Designing a nanobody against a lipoyl-binding domain

The starting design was a 125-residue nanobody modelled against a strand and the neighbouring loops of a lipoyl-binding domain-containing protein from Bacillota. Every structure and binding effect described here was computed, and none was measured in a laboratory.

Target sequence: MNYGLKIPKFAEGATIIKIKQWLCQPGDKVSKGEAVAEATTDKIAIYIESPYAGTIHSLLVAAGEEVQVEQLIALISTEGEAEETP

Starting design: EVQLVESGGGLVQPGGSLRLSCAASGFTVYLGLVAWFRQAPGKEREGVSGILAKHGITYYADSVKGRFTISSDNAKNTVYLQMNSLRPEDTAVYYCARSAAGVSSPSRPSLYAYWGKGTLVTVSS

Here is the predicted structure of the unmutated complex.
């Protein structure tokens, strides 16, 4: 089962966010709360943390791309799920 | 429950050194950003340093670069801040902090929900 990783809302209200680098690759196992991407907003570094334990299925944006709050940026497959479905 | 306990503060002369500890429970220090902040009297909390131990990434504010070193002991679930060449302007309450919201930043205290009680560092002759 794939879960979407989205840019979370945060209290600063920033709307212009750029992915600086990914800290993971497809196939990597990640834990809940683990930092998976570094981004910048208004000249500060922020780190996006996975809300799920699982395996990185795919990265949907490249480093250097601008993204918006709540934009889907990666898919995370959970271990131990019964099935994958298209 | 998430808890953070700072220790190691005290009174030190300019040019001296202190090592602060942040003992954490309820989360794993290795996997996410843990950060040190400080607040001097009459000022807002400001970012000092942060560590993403799994990825070997460290952050230092410009005012402390070359003088402070952040590290972690993952077996003890503890983060350390080695402070060398201390100056009177380093006088502050030092806090360690952990995010709750899926985003963190070593320079933005508003992104953190979990804070220790702080440990006072006074640099004075």
């Amino acid at each position: 089962m794939n879960y979407g990783l989205k840019i979370p809302k945060f209290a600063e209200g920033a709307t212009i966010i750029k992915i600086k680098q990914w800290l993971c690759q497809p196939g990597d196992k990640v834990s809940k709360g683990e930092a998976v991407a570094e981004a910048t907003t208004d000249k500060i570094a922020i780190y996006i943390e996975s809300p799920y334990a699982g395996t990185i299925h795919s990265l949907l944006v490249a480093a250097g791309e601008e993204v918006q709050v709540e934009q889907l940026i990666a898919l995370i497959s959970t271990e131990g799920e019964a099935e994958e479905t298209p | 429950e998430v808890q953070l306990v700072e220790s190691g503060g005290g009174l030190v002369q300019p040019g001296g050194s202190l090592r602060l500890s942040c003992a954490a429970s309820g989360f794993t220090v290795y996997l996410g950003l843990v950060a040190w902040f400080r607040q001097a009297p009459g000022k807002e909390r400001e970012g000092v340093s942060g560590i993403l131990a799994k990825h070997g990434i460290t952050y230092y504010a410009d005012s402390v670069k070359g003088r402070f070193t952040i590290s972690s002991d993952n077996a003890k679930n503890t983060v350390y801040l080695q402070m060398n060449s201390l100056r009177p302007e380093d006088t502050a309450v030092y806090y360690c902090a952990r995010s709750a919201a899926g985003v963190s930043s070593p320079s933005r205290p508003s992104l953190y929900a979990y804070w220790g009680k702080g440990t006072l560092v006074t640099v004075s002759s």

Numbering runs sequentially along each chain and follows no antibody scheme. The binder's CDR3 loop lay along the target strand, with G102 and S104 pairing backbone to backbone with target E49 and Y47, and V103 resting on target P8, F10 and I46. CDR1 met target E34 and A35, while CDR2 covered target L23, E34, A35 and Y47. Each trial made several swaps in the best design so far, so any explanation for a single swap is an inference.

Trial 1 made L33M, L52A, S104G and R108S. Both leucines had touched target Y47, S104 had hydrogen-bonded to target E49, and R108 had lain against target E12 and I44. In this model, the swaps appeared to leave binding no better or worse, and the starting design stayed. A52 and S108 gave up most of their contact and G104 kept only its backbone pairing, but M33's backbone bonded to target E49 and binder I57 reached target Y47. Gains may have balanced losses.

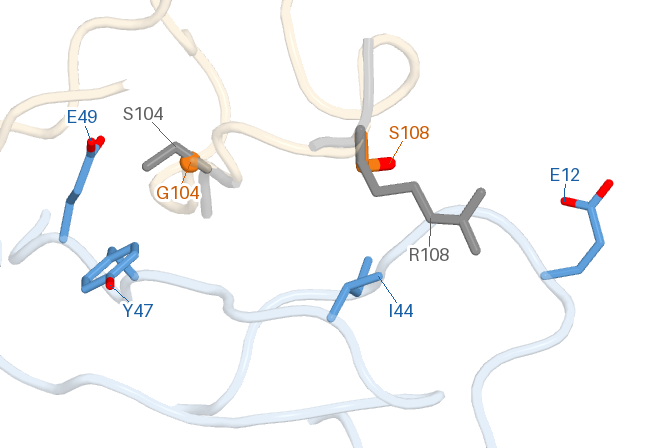
S104G and R108S near target E12, I44, Y47 and E49, with old side chains gray, new ones orange and target residues blue. Each close-up shows one of several predicted models, with close polar atoms joined by dashes; the text goes by what most predictions agree on, which may be fewer bonds.

Trial 2 made G102N, V103Q, S104I and R108Y, changing both strand-pairing residues, the valine on target P8, F10 and I46, and the arginine on target E12 and I44. If I had to sum up the prediction in a word, it would be worse. The pairing survived, but Q103 traded target I46 for a bond to the backbone of target K9, and I104 lost serine's bond to target E49. A polar glutamine probably suited that hydrophobic patch poorly.

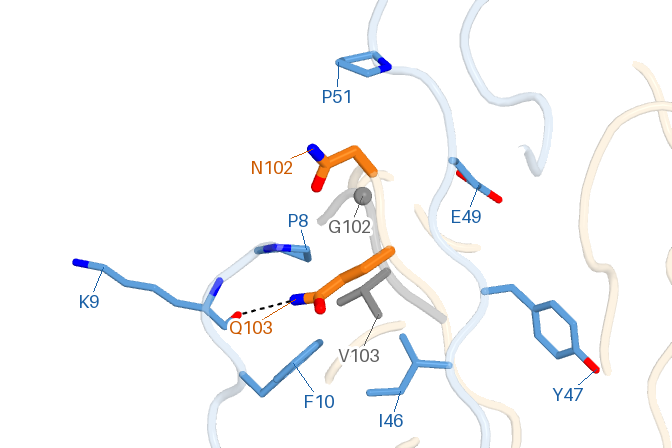
V103Q and G102N near target P8, K9, F10, I46, E49 and P51.

Trial 3 made T28N, L52I, A100E and A101V. Only L52 had made substantial contact, with target A35 and Y47. My guess from the model was that the swaps strengthened binding, and all four were carried forward. I52 kept the same partners, binder I57 settled on target Y47, and the other new residues made no lasting contact. Isoleucine's branched shape may have improved CDR2 packing, though indirect effects of the other swaps were also possible.

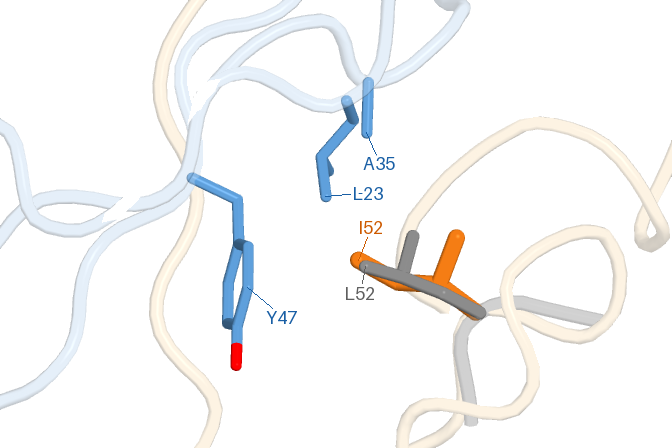
L52I near target L23, A35 and Y47.

Trial 4 made I52L, H55F, I57W and S105V. The three CDR2 residues had covered target L23, A35 and Y47, and S105 had bonded to the backbone of target A45. The predicted outcome was a loss of binding. L52 and F55 kept their partners, but W57 let go of target L23. V105 touched target I44 and I46 but had no hydroxyl for the hydrogen bond, which extra nonpolar contact apparently did not replace.

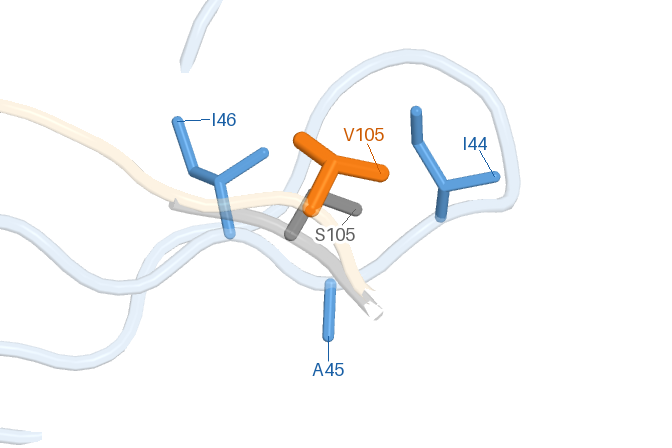
S105V near target I44, A45 and I46.

Trial 5 made I52M, I57G, R98N and V103L. The isoleucines had shared target Y47, R98 had formed a salt bridge with target E49, and V103 had sat on target P8, F10 and I46. Probably, by the computation, the swaps left the binder holding far less tightly. No reliable pose emerged, so contacts could not explain the result, though removing a packing side chain and a charge together was plausibly costly.

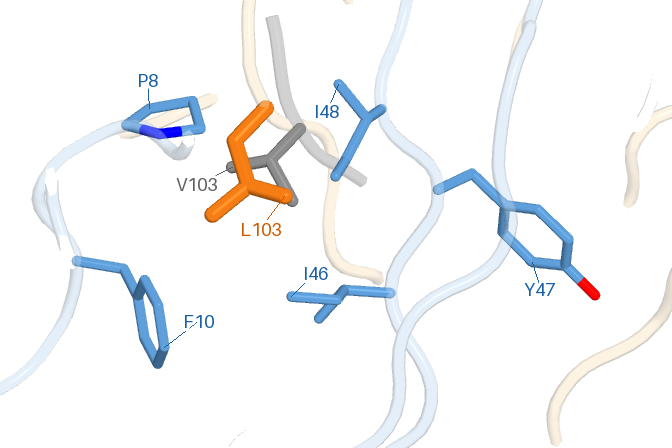
V103L near target P8, F10 and I46.

Trial 6 made G32T, S99A, R108E and Y112M. G32 and S99 had grazed target E49, R108 had rested on target I44, and Y112 had lacked a regular partner. In this model, the swaps appeared to improve binding, and the variant became the best design so far. T32 and the backbone of binder G102 each gained a hydrogen bond to target E49, while binder R98 lost its salt bridge there. E108 stayed on target I44, and binder H55 bonded to the backbone of target L23. Well-placed neutral donors may have served the target's carboxylate better than the arginine had.

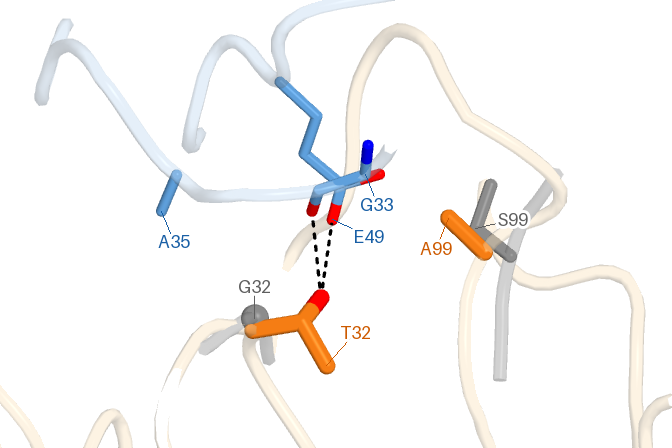
G32T and S99A near target G33, A35 and E49.

Trial 7 made T32A, I57M, V101Q and S104Y. T32 and S104 had bonded to target E49, I57 had touched target L23 and Y47, and V101 had by then settled on target G33 and P51. In a word or two, the prediction was far worse. Both hydroxyl bonds vanished and Q101 made only glancing contacts. Binder R98 regained its salt bridge, which seemingly could not cover those losses.

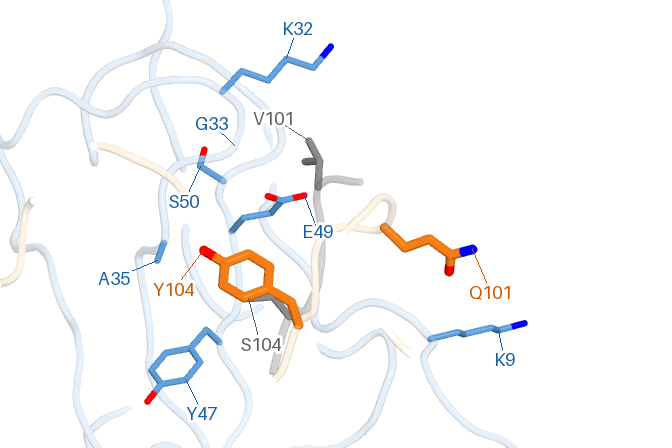
S104Y and V101Q near target K9, G33, Y47 and E49.

Trial 8 made L31N, I57R, V101I and P106G. L31 had leaned on target E34, I57 and P106 on target Y47, and V101 on target G33 and P51. My reading of the model was that the swaps weakened binding. N31 added hydrogen bonds to target S31 and E34, and R57 made polar links to target Q21 and E38. However, G106 lost contact, I101 made little, and binder T32 released target E49. The new polar contacts were perhaps worth less than the packing surrendered.

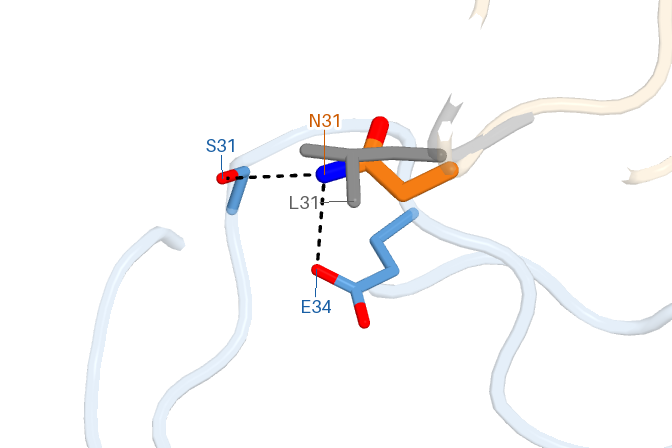
L31N near target S31 and E34.

Trial 9 made H55Y, G102D, S104K and L111I. H55 had held target L23, G102 and S104 had paired with the target strand, and L111 had touched target F10. The computed outcome was a large loss of binding, with no dependable pose to inspect. An aspartate beside target E49 could have been repelled, but that remained conjecture.

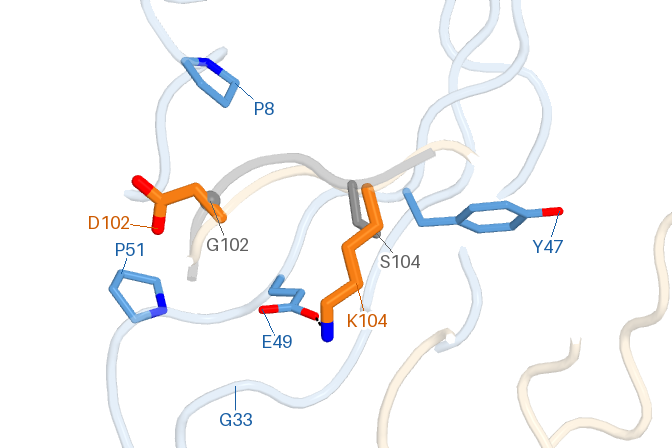
S104K and G102D near target P8, Y47, E49 and P51.

Trial 10 made R98T, V101Y, S104A and L111A. R98 had brushed target E49, S104 had bonded to it, V101 had touched target G33 and P51, and L111 had met target F10. The swaps probably left the modelled binder holding less tightly. Y101 lay on target K32 and P51, and A111 still reached target F10, but binder positions 32, 102 and 104 each lost a bond to target E49. That thinner network was the likeliest cause.

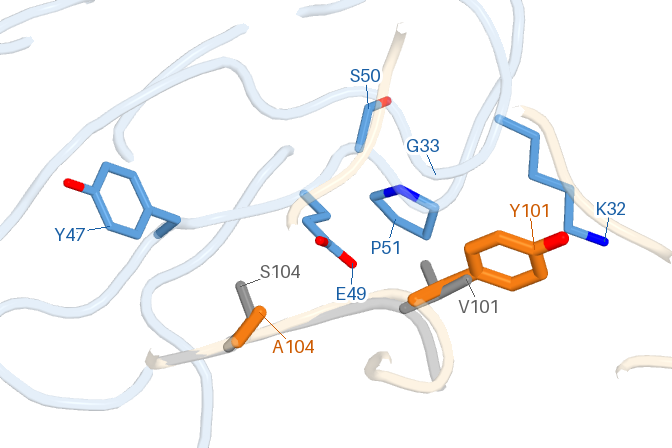
V101Y and S104A near target K32, Y47, E49 and P51.

Trial 11 made L31Y, T32G, I52L and V101A. L31 had paired with the backbone of target A35, T32 had bonded to target E49, I52 had touched target A35 and Y47, and V101 had met target G33 and P51. In this model, binding appeared about the same, and the swaps were not kept. The old bonds at positions 31 and 32 disappeared, but Y31 spread over target S31 and E34, and binder L33 gained packing on target Y47 and a backbone bond to target E49. L33 may have stood in for the threonine.

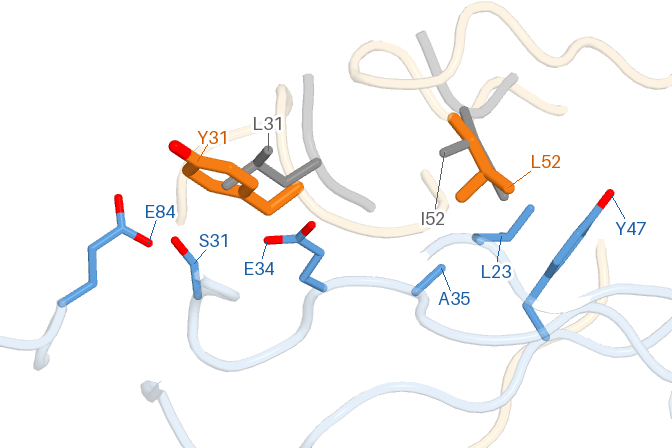
L31Y and I52L near target S31, E34, A35 and Y47.

Trial 12 made L33Y, I57N, G102D and V103L. L33 had skimmed target Y47 and E49, I57 had covered target L23 and Y47, G102 had bonded to target E49, and V103 had occupied the patch around target F10. Put briefly, the prediction was much worse. The binder could not be placed with confidence, leaving no contacts to interpret. G102D and V103L had each appeared in an earlier such case, which cast suspicion on both.

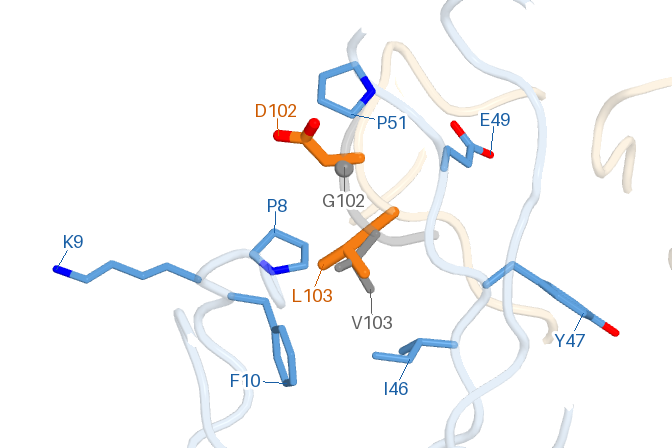
V103L and G102D near target P8, F10, I46 and E49.

Trial 13 made I52L, K54I, G102A and E108I. I52 had touched target A35 and Y47, K54 had formed a salt bridge with target E34, G102 had bonded to target E49, and E108 had met target I44. My guess from the computation was that the swaps greatly weakened binding. The salt bridge went, and A102 pressed on target P8, keeping its strand pairing but losing its other bond to target E49. Binder T32 lost its bond too, so even a methyl group may have shifted the loop.

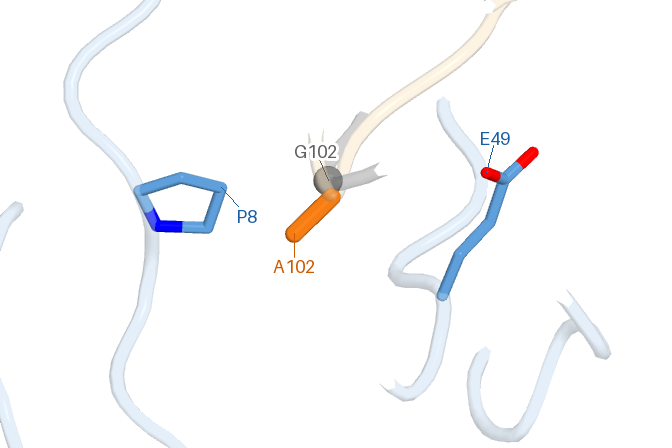
G102A near target P8 and E49.

Trial 14 made L31R, K54R, I57F and G102Q. L31 and K54 had contacted target E34, I57 had spanned target L23 and Y47, and G102 had held target E49. The predicted outcome was a steep loss of binding. R31 took over the salt bridge, but F57 left target L23, and Q102 lay against target P8 and P51 while binder T32 again released target E49. Bulk at position 102 may have unsettled the surrounding contacts.

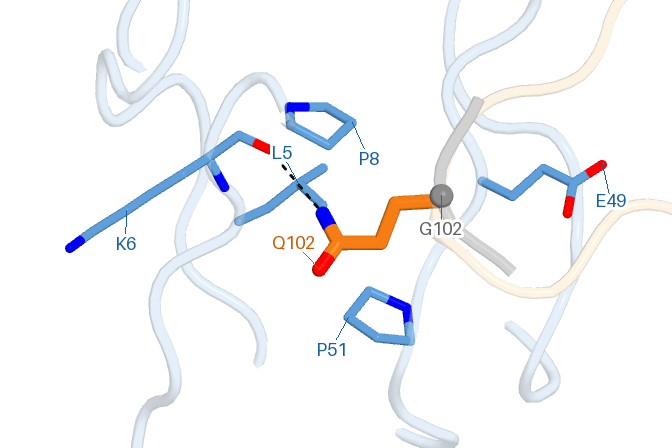
G102Q near target P8, E49 and P51.

Trial 15 made L33M, I57F, G102S and S104D. L33 had lightly touched target Y47, I57 had rested on it, and G102 and S104 had bonded to target E49. Probably, going by the model, the variant bound much less tightly. Its pose was too uncertain to show why, although aspartate would have put a negative charge where serine had donated a bond to a carboxylate.

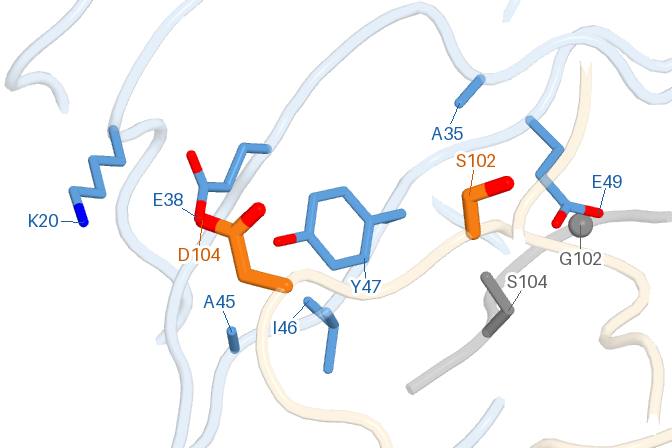
S104D and G102S near target A35, Y47 and E49.

Trial 16 made L31H, I57L, V101T and S105D. L31 had touched target E34, I57 target L23 and Y47, and V101 target G33 and P51, while S105 had bonded to the backbone of target A45. In this model, the swaps appeared to leave binding far worse. H31 kept leucine's contacts, but L57 left target Y47, T101 lost its packing, and bonds to target E49 thinned. D105 also lost serine's bond, probably because a charged aspartate has no hydrogen to donate from its side chain.

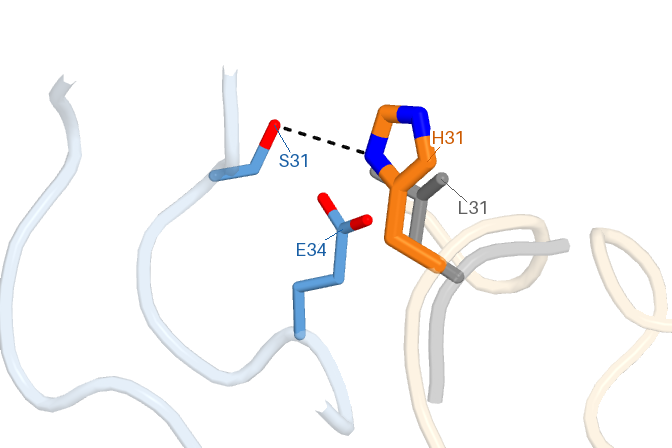
L31H near target S31 and E34.

The best design overall came from trial 6 and carried T28N, G32T, L52I, S99A, A100E, A101V, R108E and Y112M. It was predicted to bind far better than the start, with moderate confidence in its modelled interface.

Final design: EVQLVESGGGLVQPGGSLRLSCAASGFNVYLTLVAWFRQAPGKEREGVSGIIAKHGITYYADSVKGRFTISSDNAKNTVYLQMNSLRPEDTAVYYCARAEVGVSSPSEPSLMAYWGKGTLVTVSS

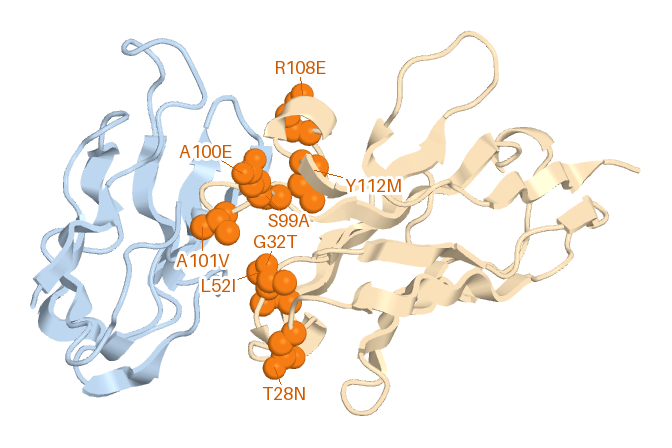
The final complex, with the target pale blue, the binder pale orange and side chains that differ from the start as orange spheres.

The predictions favored a binder whose CDR3 lay close along the target strand. That meant glycine at 102, valine at 103 on target P8, F10 and I46, and serines at 104 and 105 bonding to target E49 and the backbone of target A45. They also favored hydrogen-bond donors around target E49, such as binder T32, although glycine at 32 or 104 was tolerated when the backbone at binder position 33 supplied a bond. Around this core, the preferred design used I52, I57 and P106 to cover target Y47, V101 to meet target G33 and P51, and K54 to pair with target E34. Since no swap was tested alone, the cautions are patterns: the predictions went against every variant with a side chain at binder position 102, bulk or charge at 104, or a replacement for I57, V103 or S105.